User: The target is a BglG family transcription antiterminator from Holdemanella, possibly just one domain of it.

Target sequence: YKKNENLNNALLYEVNKFYPNEFKVALKSLDMIQYETGCIMTEDEAGYIAMHFVNAQQNGEEMSQTVKVTKMVEDILHIVEYHYQIKLDENSLNYTRFVTHIRYFARRLFAKELNQDTDDILYQQIRERYPDAYRCVLKVKKYIKENCDIELTNEEMTYFMLHINRVCSRIKS

Starting minibinder: MSREDELFEYLKEILSENGNSELVEAIIEFMNKYFGIDPDDEEGEEYIIDQMELFIEFLEDLKK

A model of the two together, with the target as the first chain:
Amino acid sequence: YKKNENLNNALLYEVNKFYPNEFKVALKSLDMIQYETGCIMTEDEAGYIAMHFVNAQQNGEEMSQTVKVTKMVEDILHIVEYHYQIKLDENSLNYTRFVTHIRYFARRLFAKELNQDTDDILYQQIRERYPDAYRCVLKVKKYIKENCDIELTNEEMTYFMLHINRVCSRIKS
Amino acid sequence: MSREDELFEYLKEILSENGNSELVEAIIEFMNKYFGIDPDDEEGEEYIIDQMELFIEFLEDLKK
């Protein structure tokens, strides 16, 4: 059960924001388990396990929405990296902003509250201006359809094109 | 004046300079959908500001 950097970061953020006291209790419980078993965990491994305990406790039935959101962030980032044949800089501001957008998107997606198309003018203008980002977002659209059986709206595609173009543009120039 | 207000004023200034009323109206409509994010969410305010910056950057890319 290995920690993923993107999964751990997103889970840590959610748990600290919404369940700080419960997370602290979970960490104390893991300290006792480590003492009793002699198992040594890194601080990151313990934090990852504690996040999962809090998450399961709050939702109770399946992988929580937090874990689903974190998995989706990782998957979409991999789609972008594969499309452009690059490694995104996890320390950059534009990376953090893109991850934040994906988290908000995933929450709308899982709540069935995707932004509805009202007018395609922005979509068409941005698609024409950033054709490489558009092609990448088509792969994201396919991923969402395959994994969630939901059609990505043109409005949501527009936000992805803007974010992807910004996060990838410095690498291309 | 808050950072959000400063960016919104700058966005309006750029929109008035471009002269394309359809594009301006579409951007305004787009932005109105995001103003419902919970203002008590510390990340939500930064996210709204980031969306304004994305549109500003796009409009600057379209320079005539």

Model: All structures and binding effects discussed here are computational predictions rather than measurements.

User: Take A26S/M31L. In the binder's second helix, Ala26 grazes target Ile121 and Leu122, while Met31 has no steady contact. Is this variant predicted to be a stronger binder?

Model: Yes, stronger, and it becomes the reference for comparison. Ser26 hydrogen-bonds to target Asp119 and Leu31 brushes Tyr159, though binder Glu43 loses its salt bridge to Arg103. A small hydroxyl plausibly suits the acidic loop residue, but either mutation could be responsible.

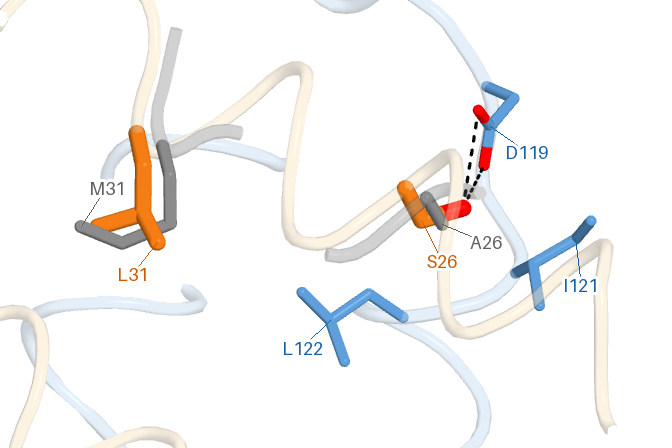
A26S/M31L near target Asp119, Ile121 and Leu122, with old side chains gray, new ones orange and target residues blue. Throughout, dashed lines are the polar contacts of just the one model drawn; the text counts only contacts that most of the models share.

User: Gln51, in the third helix, rests against target Tyr159 and hydrogen-bonds to His163. Lys64, at the binder's end, has no lasting contact. Is Q51N/K64L a predicted upgrade?

Model: No, a downgrade. Asn51 keeps both contacts, and the binder regains its Glu43 bridge to target Arg103 while losing one from Glu57 to Arg166. The shorter amide may fit less comfortably, but the contacts give no clear explanation.

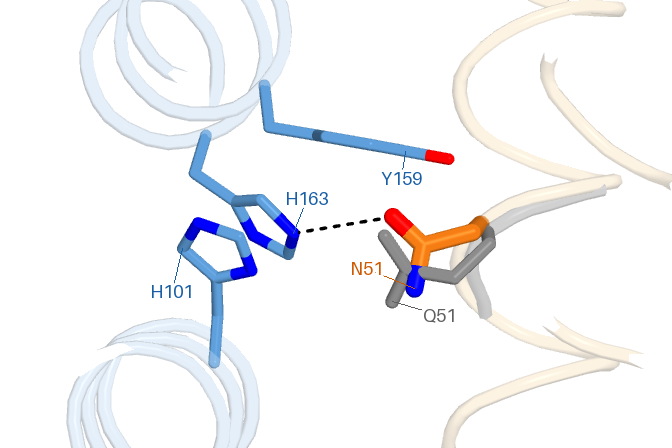
Q51N with target His101, Tyr159 and His163.

User: Tyr34, in the second helix, leans on target Tyr159. Relative to the reference, is Y34L modelled as tighter or looser?

Model: Tighter, so Leu34 is carried forward. It only skims Tyr159, and binder Glu43 recovers its bridge to target Arg103. Perhaps the smaller side chain lets the helices settle better against the target.

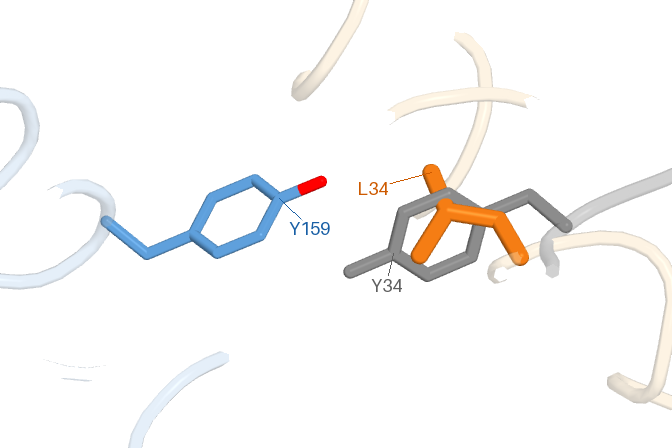
Y34L beside target Tyr159.

User: Now K33N/Y47H/D61M. Lys33, in the second helix, bridges to target Glu155 and hydrogen-bonds to the Gln116 backbone. In the third, Tyr47 covers target Thr100, His101 and Tyr104, hydrogen-bonding to His101, and Asp61 bonds with Arg129 and Tyr130. Pick the word for the predicted binding: stronger or weaker?

Model: Weaker, by a wide margin. Asn33 retains only a hydrogen bond to Glu155, His47 keeps the packing without the hydrogen bond, and Met61 merely lies against Arg129. Losing two salt bridges and several hydrogen bonds probably explains it, though the blame can't be divided.

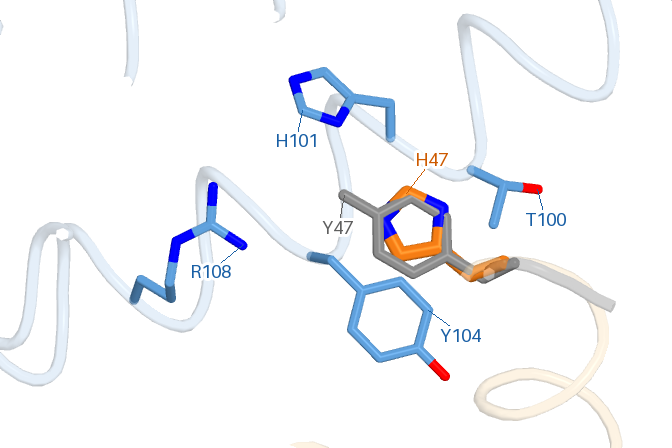
Y47H with target Thr100, His101, Tyr104 and Arg108.

User: Glu57, in the third helix, forms a salt bridge with target Arg166. Sort E57R by prediction: stronger binder, weaker binder or no change.

Model: Weaker binder. Arg57 sits against Arg166, putting two positive charges together, and binder Asp50 also loses its bridge to that arginine. Repulsion replacing attraction is the likely cause.

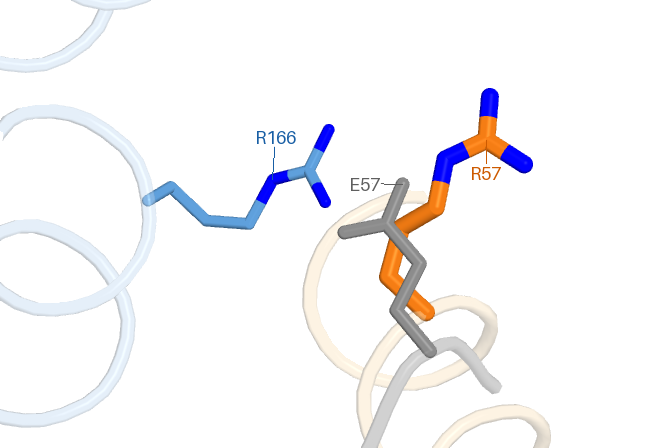
E57R beside target Arg166.

User: Leu31 brushes target Tyr159, and Phe58, in the third helix, nestles among Leu122, Gln125, Ile126, Arg129, Tyr130 and Leu162. Is L31M/F58L expected to bind more strongly?

Model: No, more weakly. Met31 has no steady contact, and Leu58 reaches only Ile126, Tyr130 and Leu162. Leucine probably underfills the space the ring occupied, although the reversion at 31 may contribute.

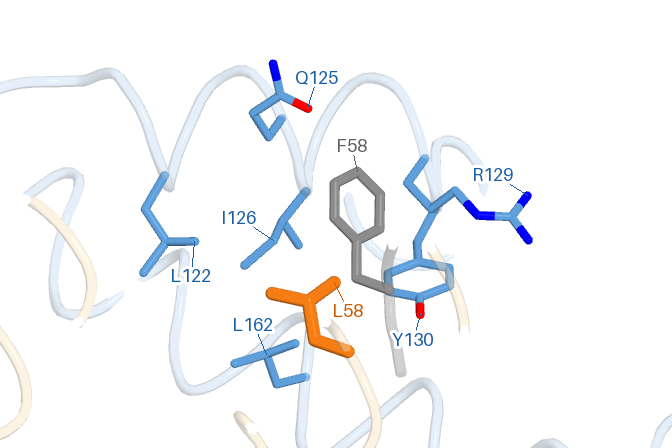
F58L among target Leu122, Gln125, Ile126, Arg129, Tyr130 and Leu162.

User: K33T/D61Y replaces the lysine that holds target Glu155 and Gln116, and the aspartate that holds Arg129 and Tyr130. Is it an upgrade in the predictions?

Model: No, a large downgrade. The binder can't be placed reliably, so its new contacts are unknown. Neither replacement is charged, and both designs that remove this pair fare badly, which suggests at least one of the two salt bridges matters.

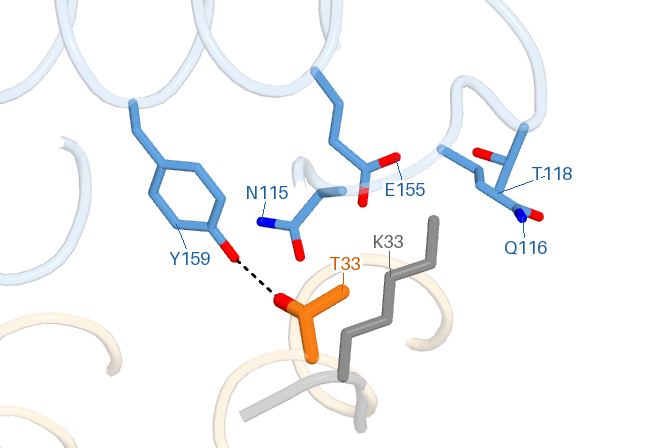
K33T with target Asn115, Gln116, Thr118, Glu155 and Tyr159.

User: E57I puts isoleucine in place of the glutamate paired with target Arg166. Is the modelled binding tighter or looser?

Model: Much looser, with no trustworthy binding arrangement. Isoleucine can't pair with arginine, and its branched shape suits a helix less well. Since both substitutions at 57 hurt, the negative charge appears to be important.

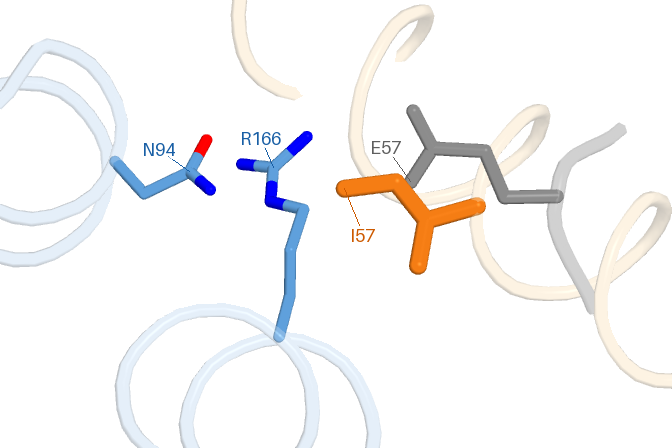
E57I, with the variant laid onto the earlier design's pose, near target Asn94 and Arg166.

User: Phe55, in the third helix, sits against target Leu122, Tyr159 and Leu162. Which word fits the predicted binding of F55I, stronger or weaker?

Model: Neither; about equal, so Phe55 stays. Ile55 only grazes the two leucines, but binder Leu23 and Ser26 gain contact with target Ile121, and Ser26 hydrogen-bonds to the Leu122 backbone. Those gains may offset the lost ring.

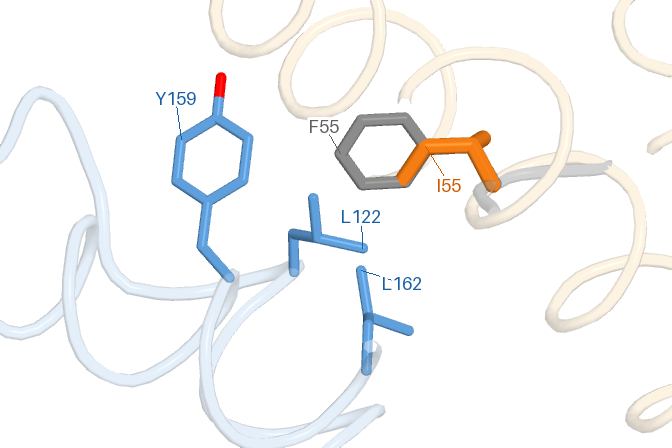
F55I with target Leu122, Tyr159 and Leu162.

User: Leu23, in the second helix, touches target Leu122 and Gln125. Where do the predictions put L23I: stronger, weaker or no change?

Model: No change, and the reference keeps Leu23. Ile23 holds on to Gln125 but loses Leu122. This position seems to tolerate a differently shaped hydrophobic side chain.

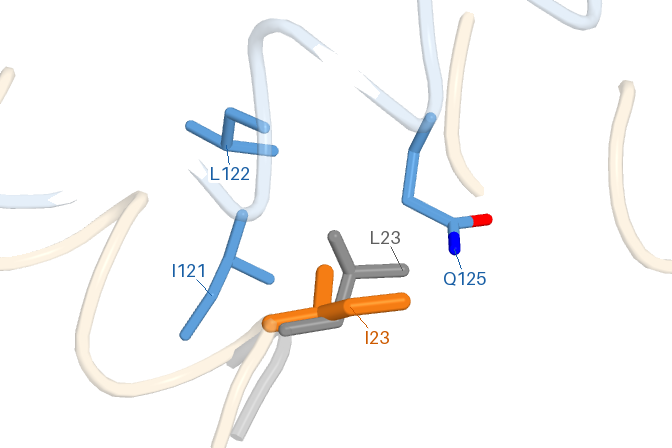
L23I with target Ile121, Leu122 and Gln125.

User: Consider E6K/E13K/D50N. Glu6 and Glu13, in the first helix, make no steady target contact. Asp50, in the third, bridges to target Arg97 and Arg166. Is this a stronger binder by prediction?

Model: Yes, stronger, and all three mutations enter the reference. Asn50 lies against Arg97 and hydrogen-bonds to Arg166, while neither lysine engages the target. Binder Gln51 adds a hydrogen bond to target His101, and Ser26 gains contacts with Ile121 and the Leu122 backbone. Reducing the binder's considerable negative charge may ease repulsion within it, but no single mutation can be credited.

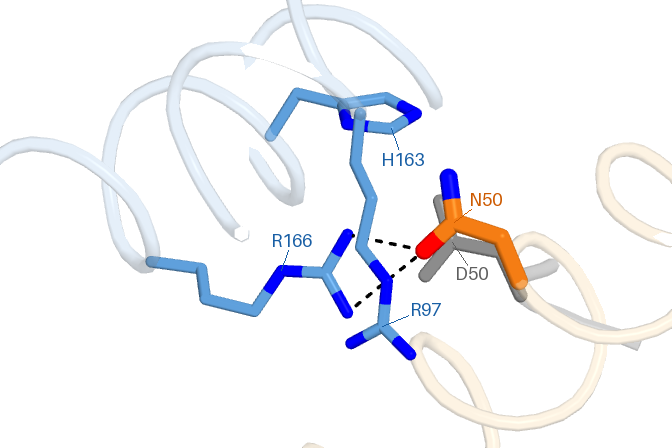
D50N with target Arg97, His163 and Arg166.

User: Asp5, in the first helix, and Asn18, in a loop, have no stable target contacts. Phe30, in the second helix, lies against target Leu122, Glu155, Thr158 and Tyr159. Is D5E/N18S/F30M a computed upgrade?

Model: No, a downgrade. Met30 touches the same four residues, and Glu5 and Ser18 remain off the interface. Binder Ser26 loses its hold on target Ile121 and the Leu122 backbone, which may matter, but small gains appear elsewhere and the cause is unclear.

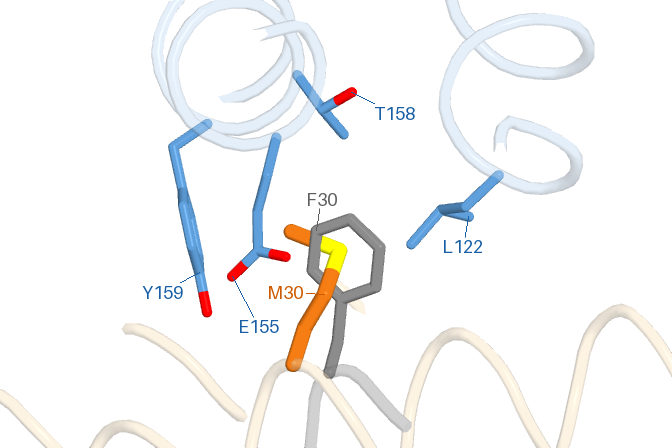
F30M with target Leu122, Glu155, Thr158 and Tyr159.

User: In the third helix, Glu43 bridges to target Arg103 and touches Tyr104, while Leu62 just reaches Arg129. Is E43D/L62Q expected to be tighter or looser than the reference?

Model: Far looser. Asp43 only brushes target Lys17 and Tyr104, apparently too short to reach Arg103. Gln62 hydrogen-bonds to Gln125, but neighboring binder Asp61 loses its bridge to Arg129. Losing a salt bridge at each end of the helix could account for the drop.

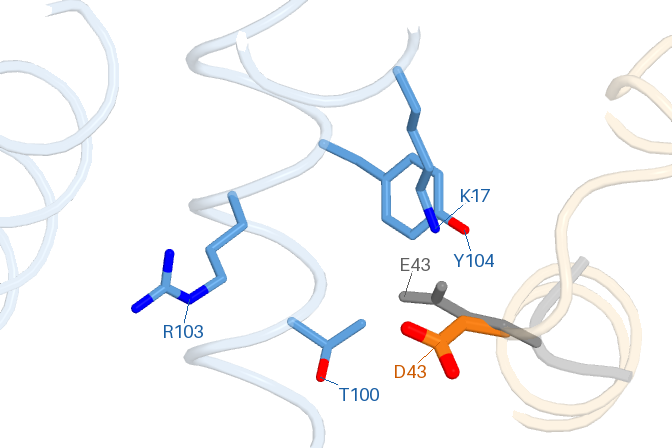
E43D with target Lys17, Thr100, Arg103 and Tyr104.

User: L7I/F30M changes Leu7, a first-helix residue without steady target contact, and the phenylalanine against target Leu122, Glu155, Thr158 and Tyr159. Is predicted binding stronger or weaker?

Model: Stronger, making this the new reference. Met30 keeps all four neighbors and Ile7 stays off the interface, so the contacts don't explain the gain. Ile7 might adjust the binder's internal packing. F30M also appears in a weaker design, so its companions evidently matter, and its own effect is unknown.

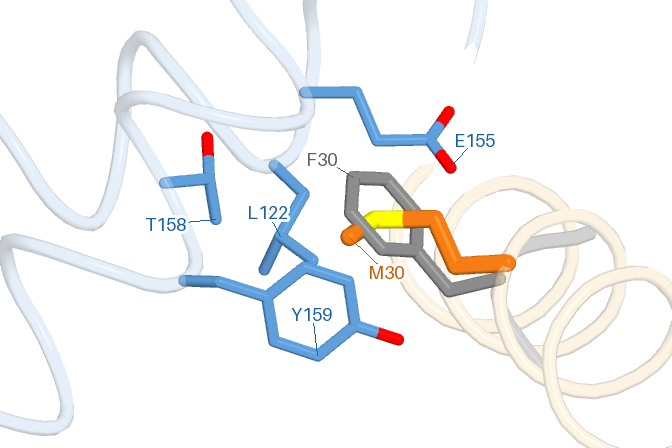
F30M amid target Leu122, Glu155, Thr158 and Tyr159.

User: Neither Asn32, in the second helix, nor Met52, in the third, touches the target consistently. Sort N32S/M52I by expected binding: stronger, weaker or no change.

Model: Weaker. The replacements make no steady contact either, although binder Glu29 now rests on target Thr118 and Ile37 on Tyr104. The interface doesn't explain the loss; an effect on the binder's own fold is possible.

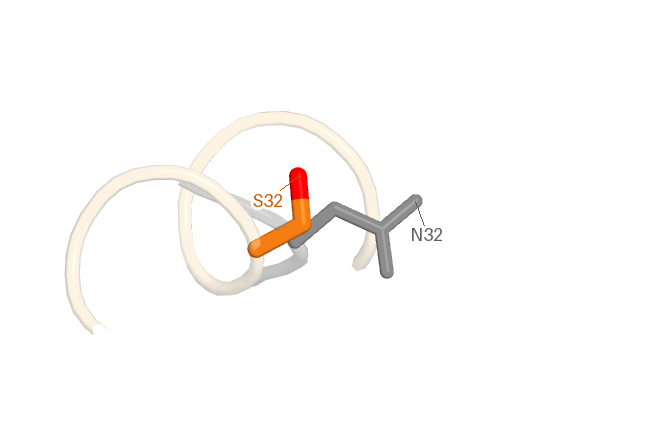
N32S, with no target residue close enough to be drawn.

User: Glu22, in the second helix, lies against target Ile121, and Glu53, in the third, bridges to Arg97. Does E22D/E53I give a stronger modelled binder?

Model: No, a much weaker one, and the binder shifts on the target. Asp22 still touches Ile121, but Ile53 merely grazes Arg166. The missing Arg97 bridge is the likelier cause, though it isn't tested alone.

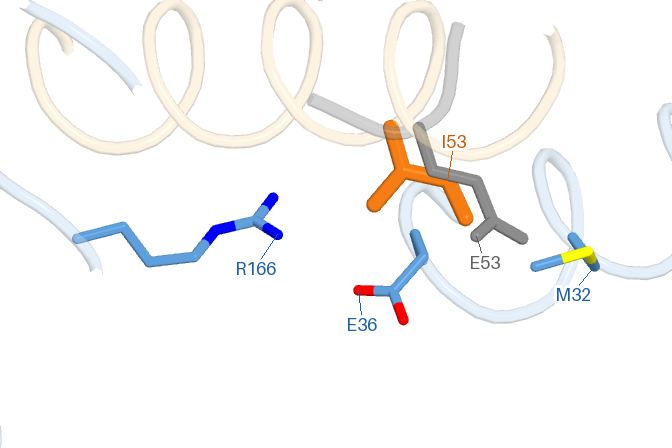
E53I, with the old binder laid onto the new pose, near target Met32, Glu36 and Arg166.

User: Phe8, in the first helix, has no regular target contact, and Glu29, in the second, skims target Thr118. Is F8Q/E29R a predicted upgrade?

Model: No, more of a sidegrade, so the reference stands. Arg29 forms a salt bridge with target Asp119, Gln8 makes no steady contact, and binder Glu22 loses touch with Ile121. The new bridge may be worth little, or be cancelled by the other changes.

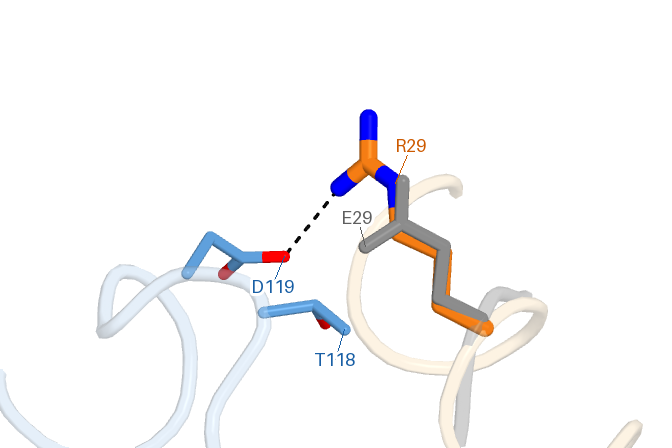
E29R with target Thr118 and Asp119.

User: Ser26 hydrogen-bonds to target Asp119 and the Leu122 backbone, and Glu43 pairs with Arg103. Is S26L/E43Y computed to bind more tightly or more loosely?

Model: Much more loosely. Leu26 presses against Asp119, Ile121 and Leu122 without hydrogen bonding, and Tyr43 only brushes target Lys17 and Tyr104. Binder Glu22 and Leu23 lose contacts too, suggesting that leucine crowds this spot, but the lost Arg103 bridge may also contribute.

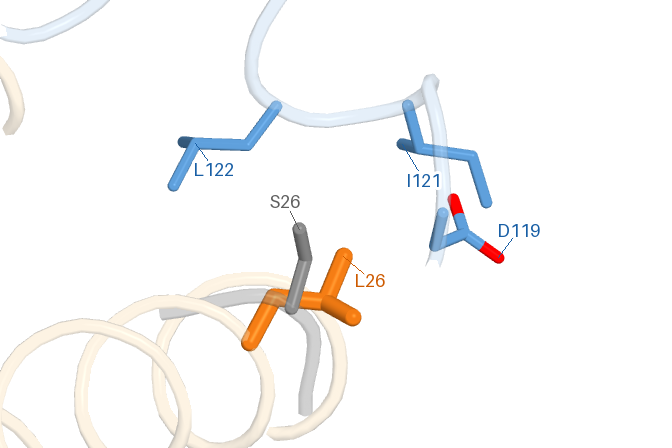
S26L with target Asp119, Ile121 and Leu122.

User: Which design is best overall?

Model: The L7I/F30M design, which also carries E6K, E13K, A26S, M31L, Y34L and D50N. It is predicted to bind far better than the start, with a confidently modelled interface.

Final sequence: MSREDKIFEYLKKILSENGNSELVESIIEMLNKLFGIDPDDEEGEEYIINQMELFIEFLEDLKK

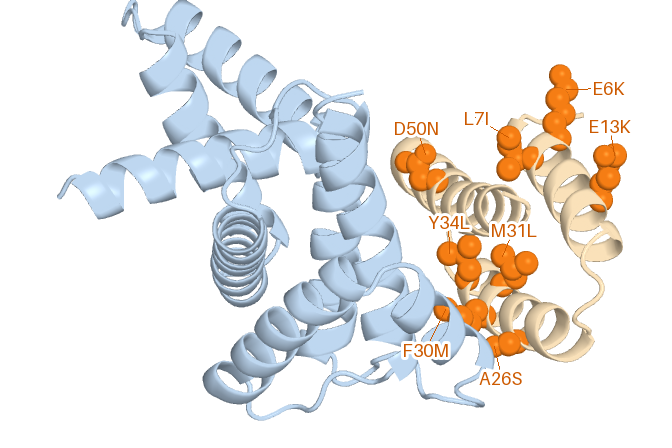
The whole final complex, with the target pale blue, the binder pale orange and side chains that differ from the start as orange spheres.

User: What does this target want from a binder?

Model: The predictions favor a hydrophobic center on the binder's second and third helices. Leu23, Ile27, Met30, Leu54, Phe55 and Phe58 cover the patch around target Leu122, Tyr159 and Leu162. Isoleucine is tolerated at 23 or 55, leucine beats tyrosine at 34, and a large ring seems preferable at 58.

Around that center, they favor complementary charges: binder Glu43, Glu53, Glu57 and Asp61 facing target Arg103, Arg97, Arg166 and Arg129, and binder Lys33 facing target Glu155. The evidence is clearest for Glu57, since the others change only in combination. Position 50 can be a neutral amide. Hydrogen bonds complete the interface, from a small Ser26 to target Asp119 and the Leu122 backbone, from Tyr47 to His101, and from Gln51 to His101 and His163.

Avoid a positive or hydrophobic residue at 57, and be wary of bulk at 26, shorter side chains at 43 or 51, and removing the charges at 33, 43, 53 or 61. Positions away from the target also deserve care, because they too can change predicted binding.